Sequence changes in a minibinder against an activator of Hsp90 ATPase

A histidine lay midway along the target strand that paired with the starting binder, flanked by acidic residues and close to several tryptophans. The target was the activator of Hsp90 ATPase from Hyphomicrobiales, possibly a single domain of it. All structures and binding effects were computed, so experiments might show something different.

Target sequence: MNQLASVSKYAALRGGDTLVFNRDLPAEVDTVWSWLTEAKLRRQWLADGNMELAKGAGFELVWRNEQLSEPADQIGEPSDSEHSMQSAITEIDPGHLISFTWANTDGVTFTLEDKVGGTELKVVHKKLPDHNTLLSIAAGWHAHLDILVSRLRGETPVPFWDAWRQLKSDYEQRIAA

Starting binder: MTEEEALEKALKLMKEKIQMLAGMYENFDEYKTKLELDDSGKYWVLRMVDKKGNKIRIKIRSN

The predicted pose of the binder on its target:
């Protein structure tokens, strides 16, 4: 199967425990940065939670995955379910890089690079603790990043859990235990 | 409904809806957990704190 785009939407696996995603986004760097760091934008594709943009600042990520296919003005309303995780910024270079903690892993880094026609986003999630967690989180990032692309294009995203279930099966085939 | 029964129902719903965080639960019996209805009475809230102090909150409509 060599029909994948030159930038595959699927994670690359590094060292057996680290996920790397690369996505070409149809927006300029400053816009993409706001979609990573501003709660009102980030909750439309990933998770709610206000961030103070400083190394060491604590914040709470709040996922309402069932809402992620709703119109933007309905995001943040009560949901059938939500979950949250406490996190902290471990590194920040505004417009270029933000790293934050993720329980039971070595954390996540978003990196932005200017490109002709848009921005390249790189997501690195380090040291996933076991194979099943790695597959579940790979499917999660993939589904979230697809939603981000849809939001930036002004398109209706695919419902998160539907995408996640298919992607979990895809990653089970792609990454052998 | 007993607290134990509510926890079992929350875990079943969690399995279907919160799969991305499944790996964060290394062993459910090792977490300190607290299950309660929220102020509106419409949501069950499960709070979990692991040995390292990491906090997970799960909120599921009770209906």
């Amino acid at each position: 199967m060599n029909q994948l785009a030159s930038v595959s939407k699927y994670a690359a696996l590094r060292g057996g425990d680290t996920l790397v995603f690369n996505r070409d986004l149809p927006a300029e760097v400053d816009t993409v940065w706001s979609w990573l760091t501003e709660a009102k934008l980030r909750r439309q594709w990933l998770a709610d939670g206000n961030m103070e943009l400083a190394k060491g600042a604590g914040f709470e990520l709040v996922w309402r995955n069932e809402q992620l296919s709703e119109p933007a003005d309905q995001i943040g309303e009560p949901s059938d379910s939500e979950h949250s995780m406490q996190s902290a910024i471990t590194e920040i270079d505004p417009g270029h890089l933000i790293s934050f903690t993720w329980a039971n892993t070595d954390g996540v880094t978003f990196t932005l690079e200017d490109k002709v026609g848009g921005t390249e986003l790189k997501v690195v999630h380090k040291k996933l603790p076991d194979h099943n967690t790695l597959l579940s989180i790979a499917a999660g990032w993939h589904a979230h990043l697809d939603i981000l692309v849809s939001r930036l294009r002004g398109e209706t995203p695919v419902p998160f859990w539907d995408a996640w279930r298919q992607l979990k099966s895809d990653y089970e085939q792609r990454i052998a235990a | 409904m007993t607290e134990e029964e509510a926890l079992e129902k929350a875990l079943k719903l969690m399995k279907e809806k919160i799969q991305m965080l499944a790996g964060m639960y290394e062993n459910f019996d090792e977490y300190k957990t607290k299950l309660e209805l929220d102020d509106s009475g419409k949501y069950w809230v499960l709070r979990m704190v692991d040995k390292k102090g990491n906090k997970i909150r799960i909120k599921i409509r009770s209906n």

The 63-residue binder laid its third strand against target Asp80 to Gln86. Each mutant was made from, and compared with, the best design so far, called the working design. Replaced residues are always the binder's, and their contact partners the target's.

In I18M/E26K/K55P, Ile18 had made no lasting contact, Glu26 had grazed Asn104, and Lys55 had rested against Gln86. The mutant ranked worse and could not be placed reliably. Proline lacks a backbone NH and may have disturbed the third strand.

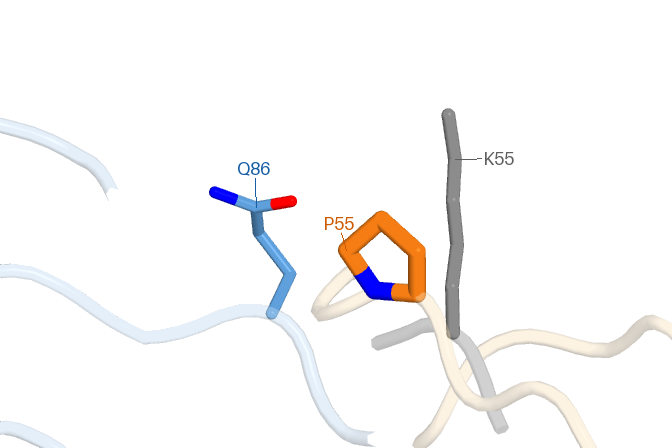
K55P beside target Gln86, with the old side chain gray, the new one orange and target residues blue. These views use one predicted model apiece and draw its polar contacts as dashes; the text goes by what most predictions agree on, which may be fewer bonds.

R57Y replaced a third-strand arginine that formed salt bridges with Glu60 and Glu82 and paired backbones with Ser84. Predicted affinity fell, and the binding mode became uncertain. A bulky, neutral ring probably suited this acidic patch poorly.

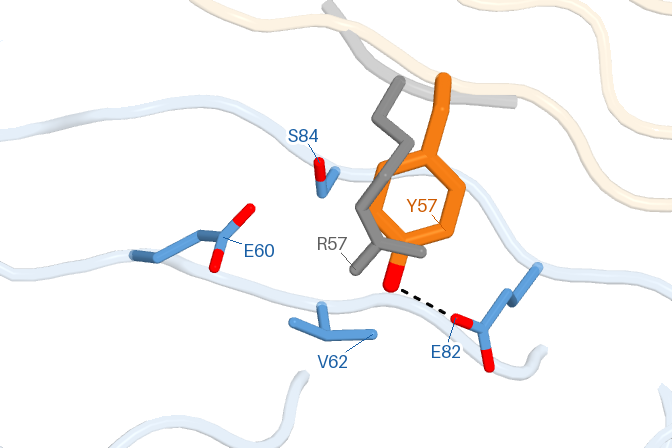
R57Y with target Glu60, Val62, Glu82 and Ser84.

L21V/R57H changed the same arginine along with loop residue Leu21, which brushed His83. Predicted binding was weaker, with no dependable placement. Histidine, short and mostly uncharged, may have been a poor partner for the glutamates.

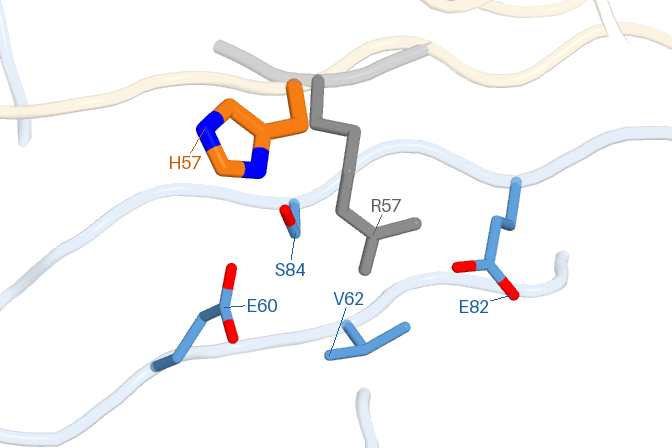
R57H with target Glu60, Val62, Glu82 and Ser84.

I18N/D50Q/I58Y altered Ile18, second-strand Asp50, which grazed Asn104, and third-strand Ile58, which lay against His83. Predicted affinity decreased sharply, and no reliable complex emerged. Tyrosine may have crowded the strand pairing, though it was not tested alone.

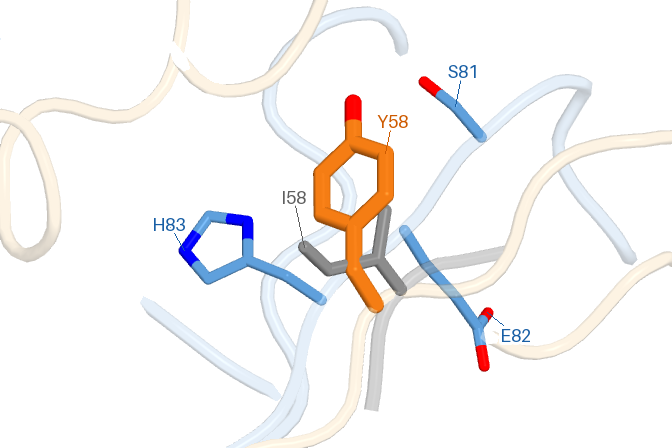
I58Y near target Ser81, Glu82 and His83.

In E16D/M20F/I60G, helical Glu16 had lacked a steady partner, loop residue Met20 had skimmed Trp161 and Trp164, and Ile60 had lightly touched Asp80 and Ser81. This mutant ranked worse, its position unresolved. Glycine could have loosened the strand, or aspartate the helix.

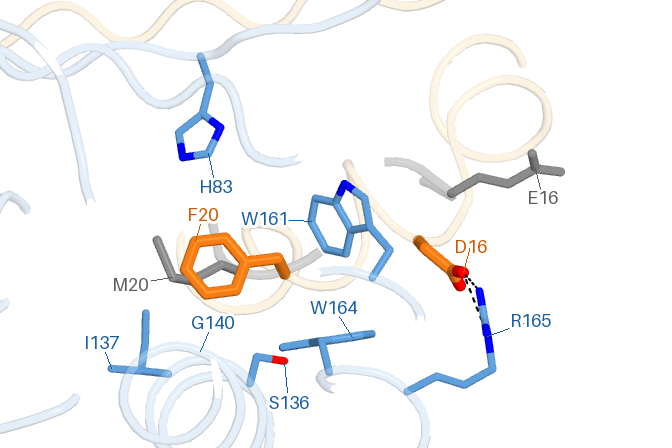
M20F and E16D with target residues including His83, Trp161 and Trp164.

I56L/K59Q/R61N changed three third-strand residues. Ile56 had contacted Met85, Lys59 had paired with Glu82, and Arg61 had held Asp80 through both backbone and salt bridge. Predicted affinity was essentially unchanged. The binder shifted, bringing Leu56 to His83 and Gln59 to Asp80 while Asn61 disengaged. Binder Arg57 lost Glu82 and Ser84, perhaps offset by new bonds from binder Lys55 to Glu60 and Asn54 to Gln86.

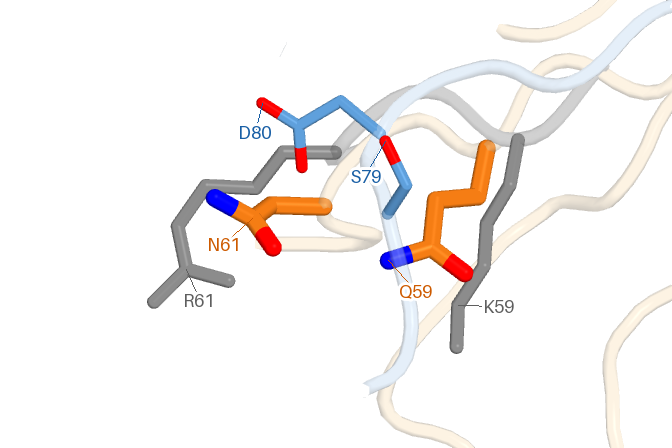
K59Q and R61N near target Ser79 and Asp80, with the old binder laid onto the new pose.

K55M/R61W replaced the lysine beside Gln86 and the arginine holding Asp80. Predicted binding was weaker, and the docking was uncertain. Losing two positive charges along an acidic strand was a plausible cause.

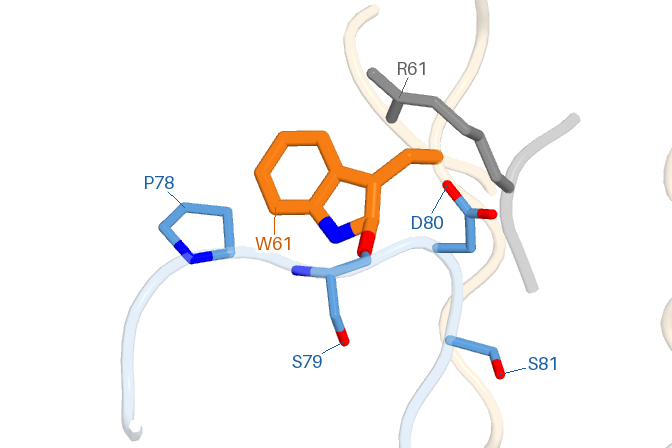
R61W beside target Pro78 to Ser81.

K17E/N54Y/R57N changed first-helix Lys17, salt-bridged to Glu66, along with Asn54, which contacted Ala103, and Arg57. The mutant ranked about the same. In a shifted pose, Glu17 met Trp161, Tyr54 met Thr101, and Asn57 kept only the backbone bond to Ser84. New packing by binder Gln19 on Ser136 and Ile137, and Met20 on Met85, may have compensated for the missing salt bridges.

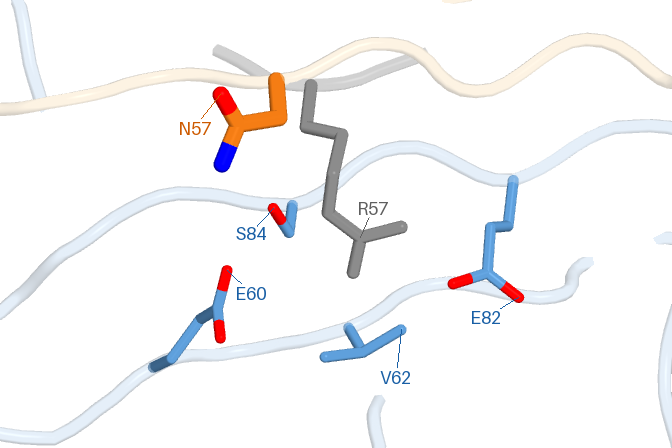
R57N with target Glu60, Val62, Glu82 and Ser84.

L21F/R57K replaced the leucine at the edge of His83 and the arginine between the glutamates. Predicted affinity rose, and this became the working design. The binder moved, with Phe21 settling against His83 and binder Lys17 against Trp161, while Lys57 kept the Glu60 salt bridge and Ser84 pairing. Extra packing with the charge preserved probably helped, but neither replacement was isolated.

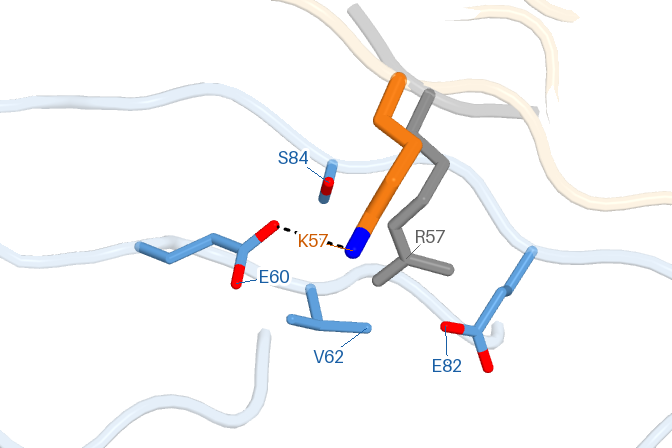
R57K with target Glu60, Val62, Glu82 and Ser84.

L13Q/F21L/R61E altered first-helix Leu13, which grazed Ser81, Phe21 against His83, and Arg61 at Asp80. Predicted affinity decreased. In the altered pose Leu21 still reached His83, but Gln13 and Glu61 had no stable partners, and binder Met20 left Trp102. Repulsion between binder Glu61 and target Asp80 may have contributed.

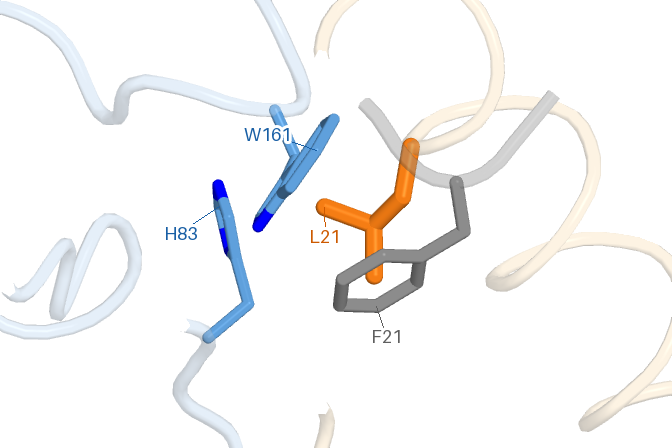
F21L near target His83 and Trp161, with the old binder laid onto the new pose.

I58M replaced an isoleucine now only lightly touching Glu82 and His83. The mutant ranked worse. Met58 made fuller contact with His83, so the contacts did not explain the result. Isoleucine's branched side chain may have supported the strand better.

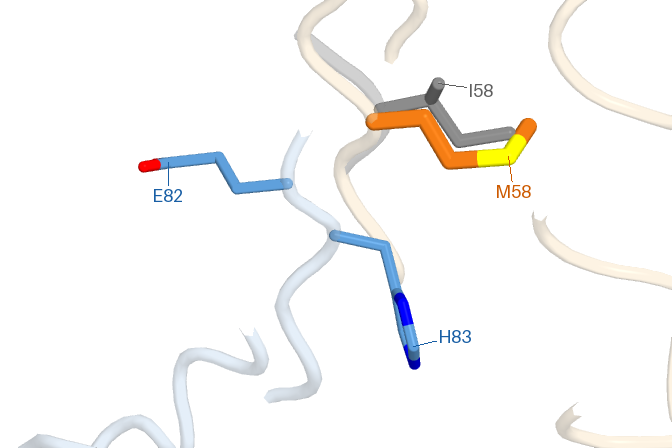
I58M beside target Glu82 and His83.

Q19L/R61Y changed loop residue Gln19, hydrogen-bonded to Asn132 and Ser136, and Arg61 at Asp80. Predicted affinity fell. Leu19 reached Trp161 and Trp164, while binder Lys17 lost Trp161, and Tyr61 merely leaned on Asp80. The new packing apparently did not repay the lost interactions.

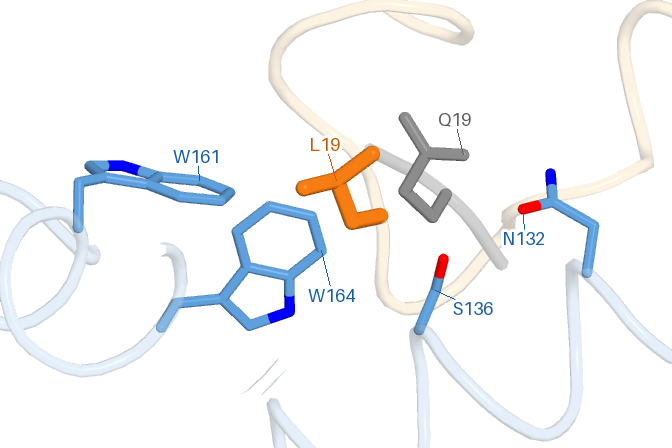
Q19L with target Asn132, Ser136, Trp161 and Trp164.

M24E/K57D replaced second-helix Met24, which brushed Asn104, and Lys57, the partner of Glu60. Predicted binding was weaker. Glu24 skimmed Thr133, and binder Met20 lost Trp63. Asp57 kept the Ser84 pairing but put negative charge beside Glu60, a likely penalty.

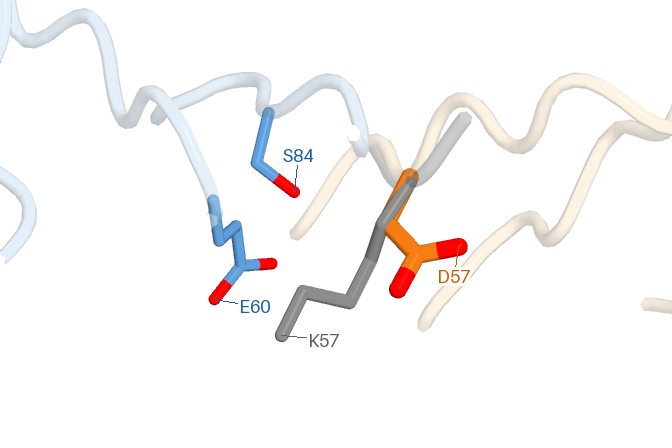
K57D with target Glu60 and Ser84.

In I18Q/D50L/R61S, Ile18 had by now rested on His83, Asp50 had grazed Ala103 and Asn104, and Arg61 had held Asp80. The mutant ranked far worse and had no trustworthy placement. Removing a nonpolar contact and a salt bridge together may have been responsible.

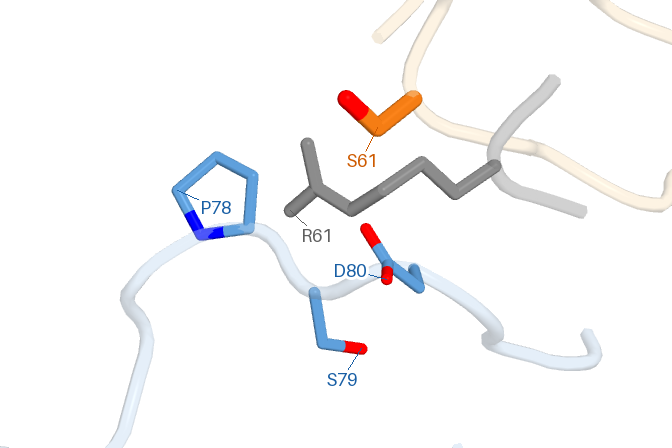
R61S near target Pro78, Ser79 and Asp80.

N54L replaced the third-strand asparagine lying against Ala103. Predicted affinity decreased. Leu54 touched the same residue, so the contacts offered no explanation.

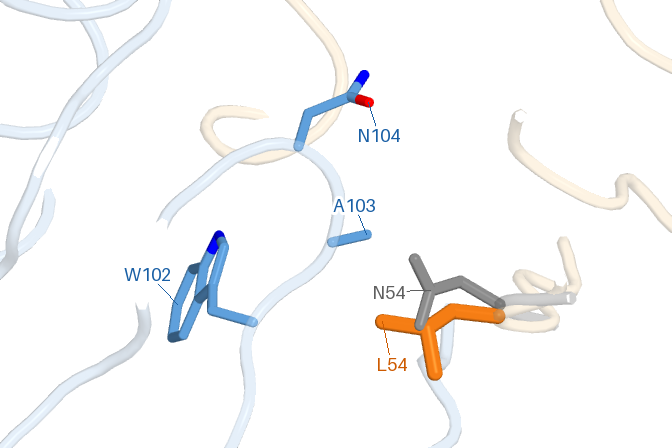
N54L beside target Trp102, Ala103 and Asn104.

Q19V/M20F/F21N changed three consecutive loop residues. Gln19 had bonded to Asn132 and Ser136, Met20 had contacted Trp63, Trp102 and Ile137, and Phe21 had lain against His83. Predicted affinity increased greatly, making this the working design. Val19 met Trp161 and Trp164, Phe20 nestled among Trp63, His83, Met85 and Trp102, and Asn21 only grazed Asn104. Binder Lys17 regained Glu66 and Ala22 reached Asn132, although Arg61 lost its salt bridge. The loop probably fitted the aromatic surface better as a unit, since M20F had earlier appeared in a mutant that ranked worse.

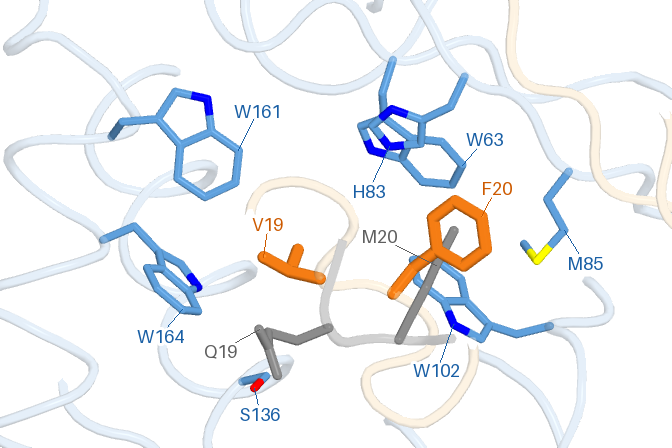
M20F and Q19V with target residues including Trp63, His83, Met85, Trp102, Trp161 and Trp164.

E3K/E30K reversed two charges, one in each helix, neither in steady contact with the target. Predicted affinity stayed about level. The lysines also found no partners, suggesting that charge mattered little at these positions.

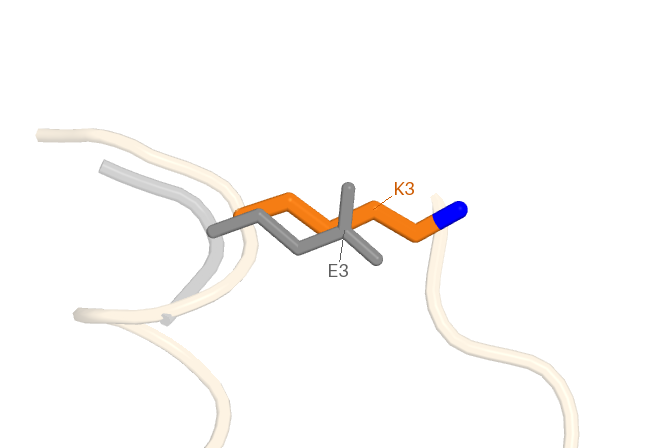
E3K, with no target residue close enough to be drawn.

G23Q replaced a second-helix glycine that brushed Thr133. The mutant ranked better and was carried forward. Gln23 only skimmed Asp130, Asn132 and Thr133, but the backbones of binder Val19 and Ala22 gained hydrogen bonds to Ser136 and Thr133. Glutamine may have steadied the helix and so positioned the preceding loop.

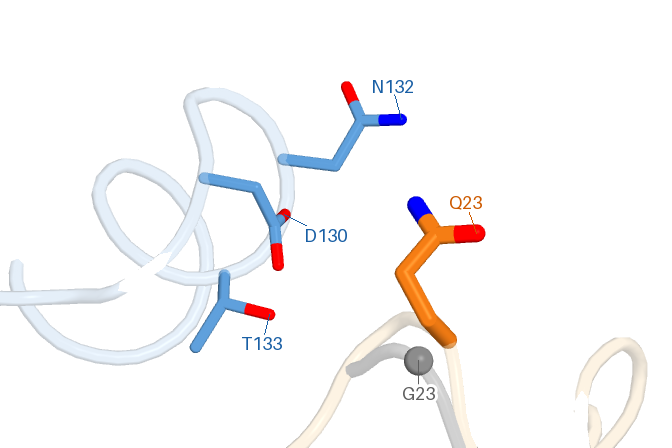
G23Q with target Asp130, Asn132 and Thr133.

The best design overall carried Q19V/M20F/L21N/G23Q/R57K. It ranked far better than the start, and its predicted interface was confident.

Final binder: MTEEEALEKALKLMKEKIVFNAQMYENFDEYKTKLELDDSGKYWVLRMVDKKGNKIKIKIRSN

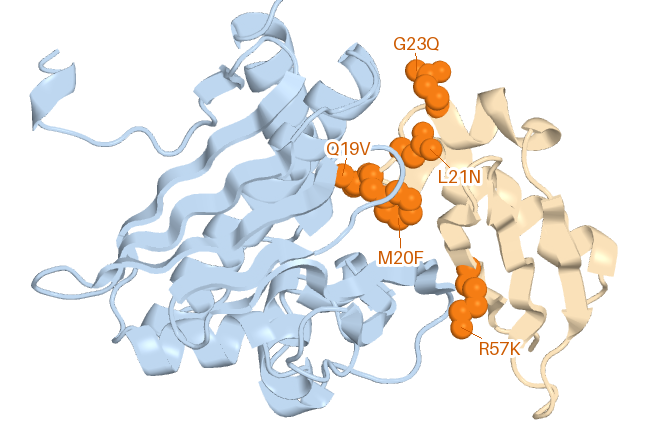
The final complex, with the target pale blue, the binder pale orange and side chains differing from the start as orange spheres.

The predictions favored a binder that combined strand pairing with a nonpolar loop. The backbones of binder Lys55, Lys57, Lys59 and Arg61 paired with target Gln86, Ser84, Glu82 and Asp80. Positive side chains suited binder position 57, facing target Glu60, and position 17, facing Glu66, though other contacts could apparently substitute. In the loop, the favored combination put isoleucine at 18 against target His83, compact valine at 19 against Phe160, Trp161 and Trp164, phenylalanine at 20 among Trp63, His83, Met85 and Trp102, and small, polar asparagine at 21. Glutamine was preferred to glycine at binder position 23, isoleucine to methionine at 58, and asparagine to leucine at 54.

The predictions disfavored tyrosine at binder position 57. Less certainly, because they came with other replacements, they also argued against acidic residues at 57 or 61, aromatic residues at 58 or 61, and proline or glycine in the pairing strand.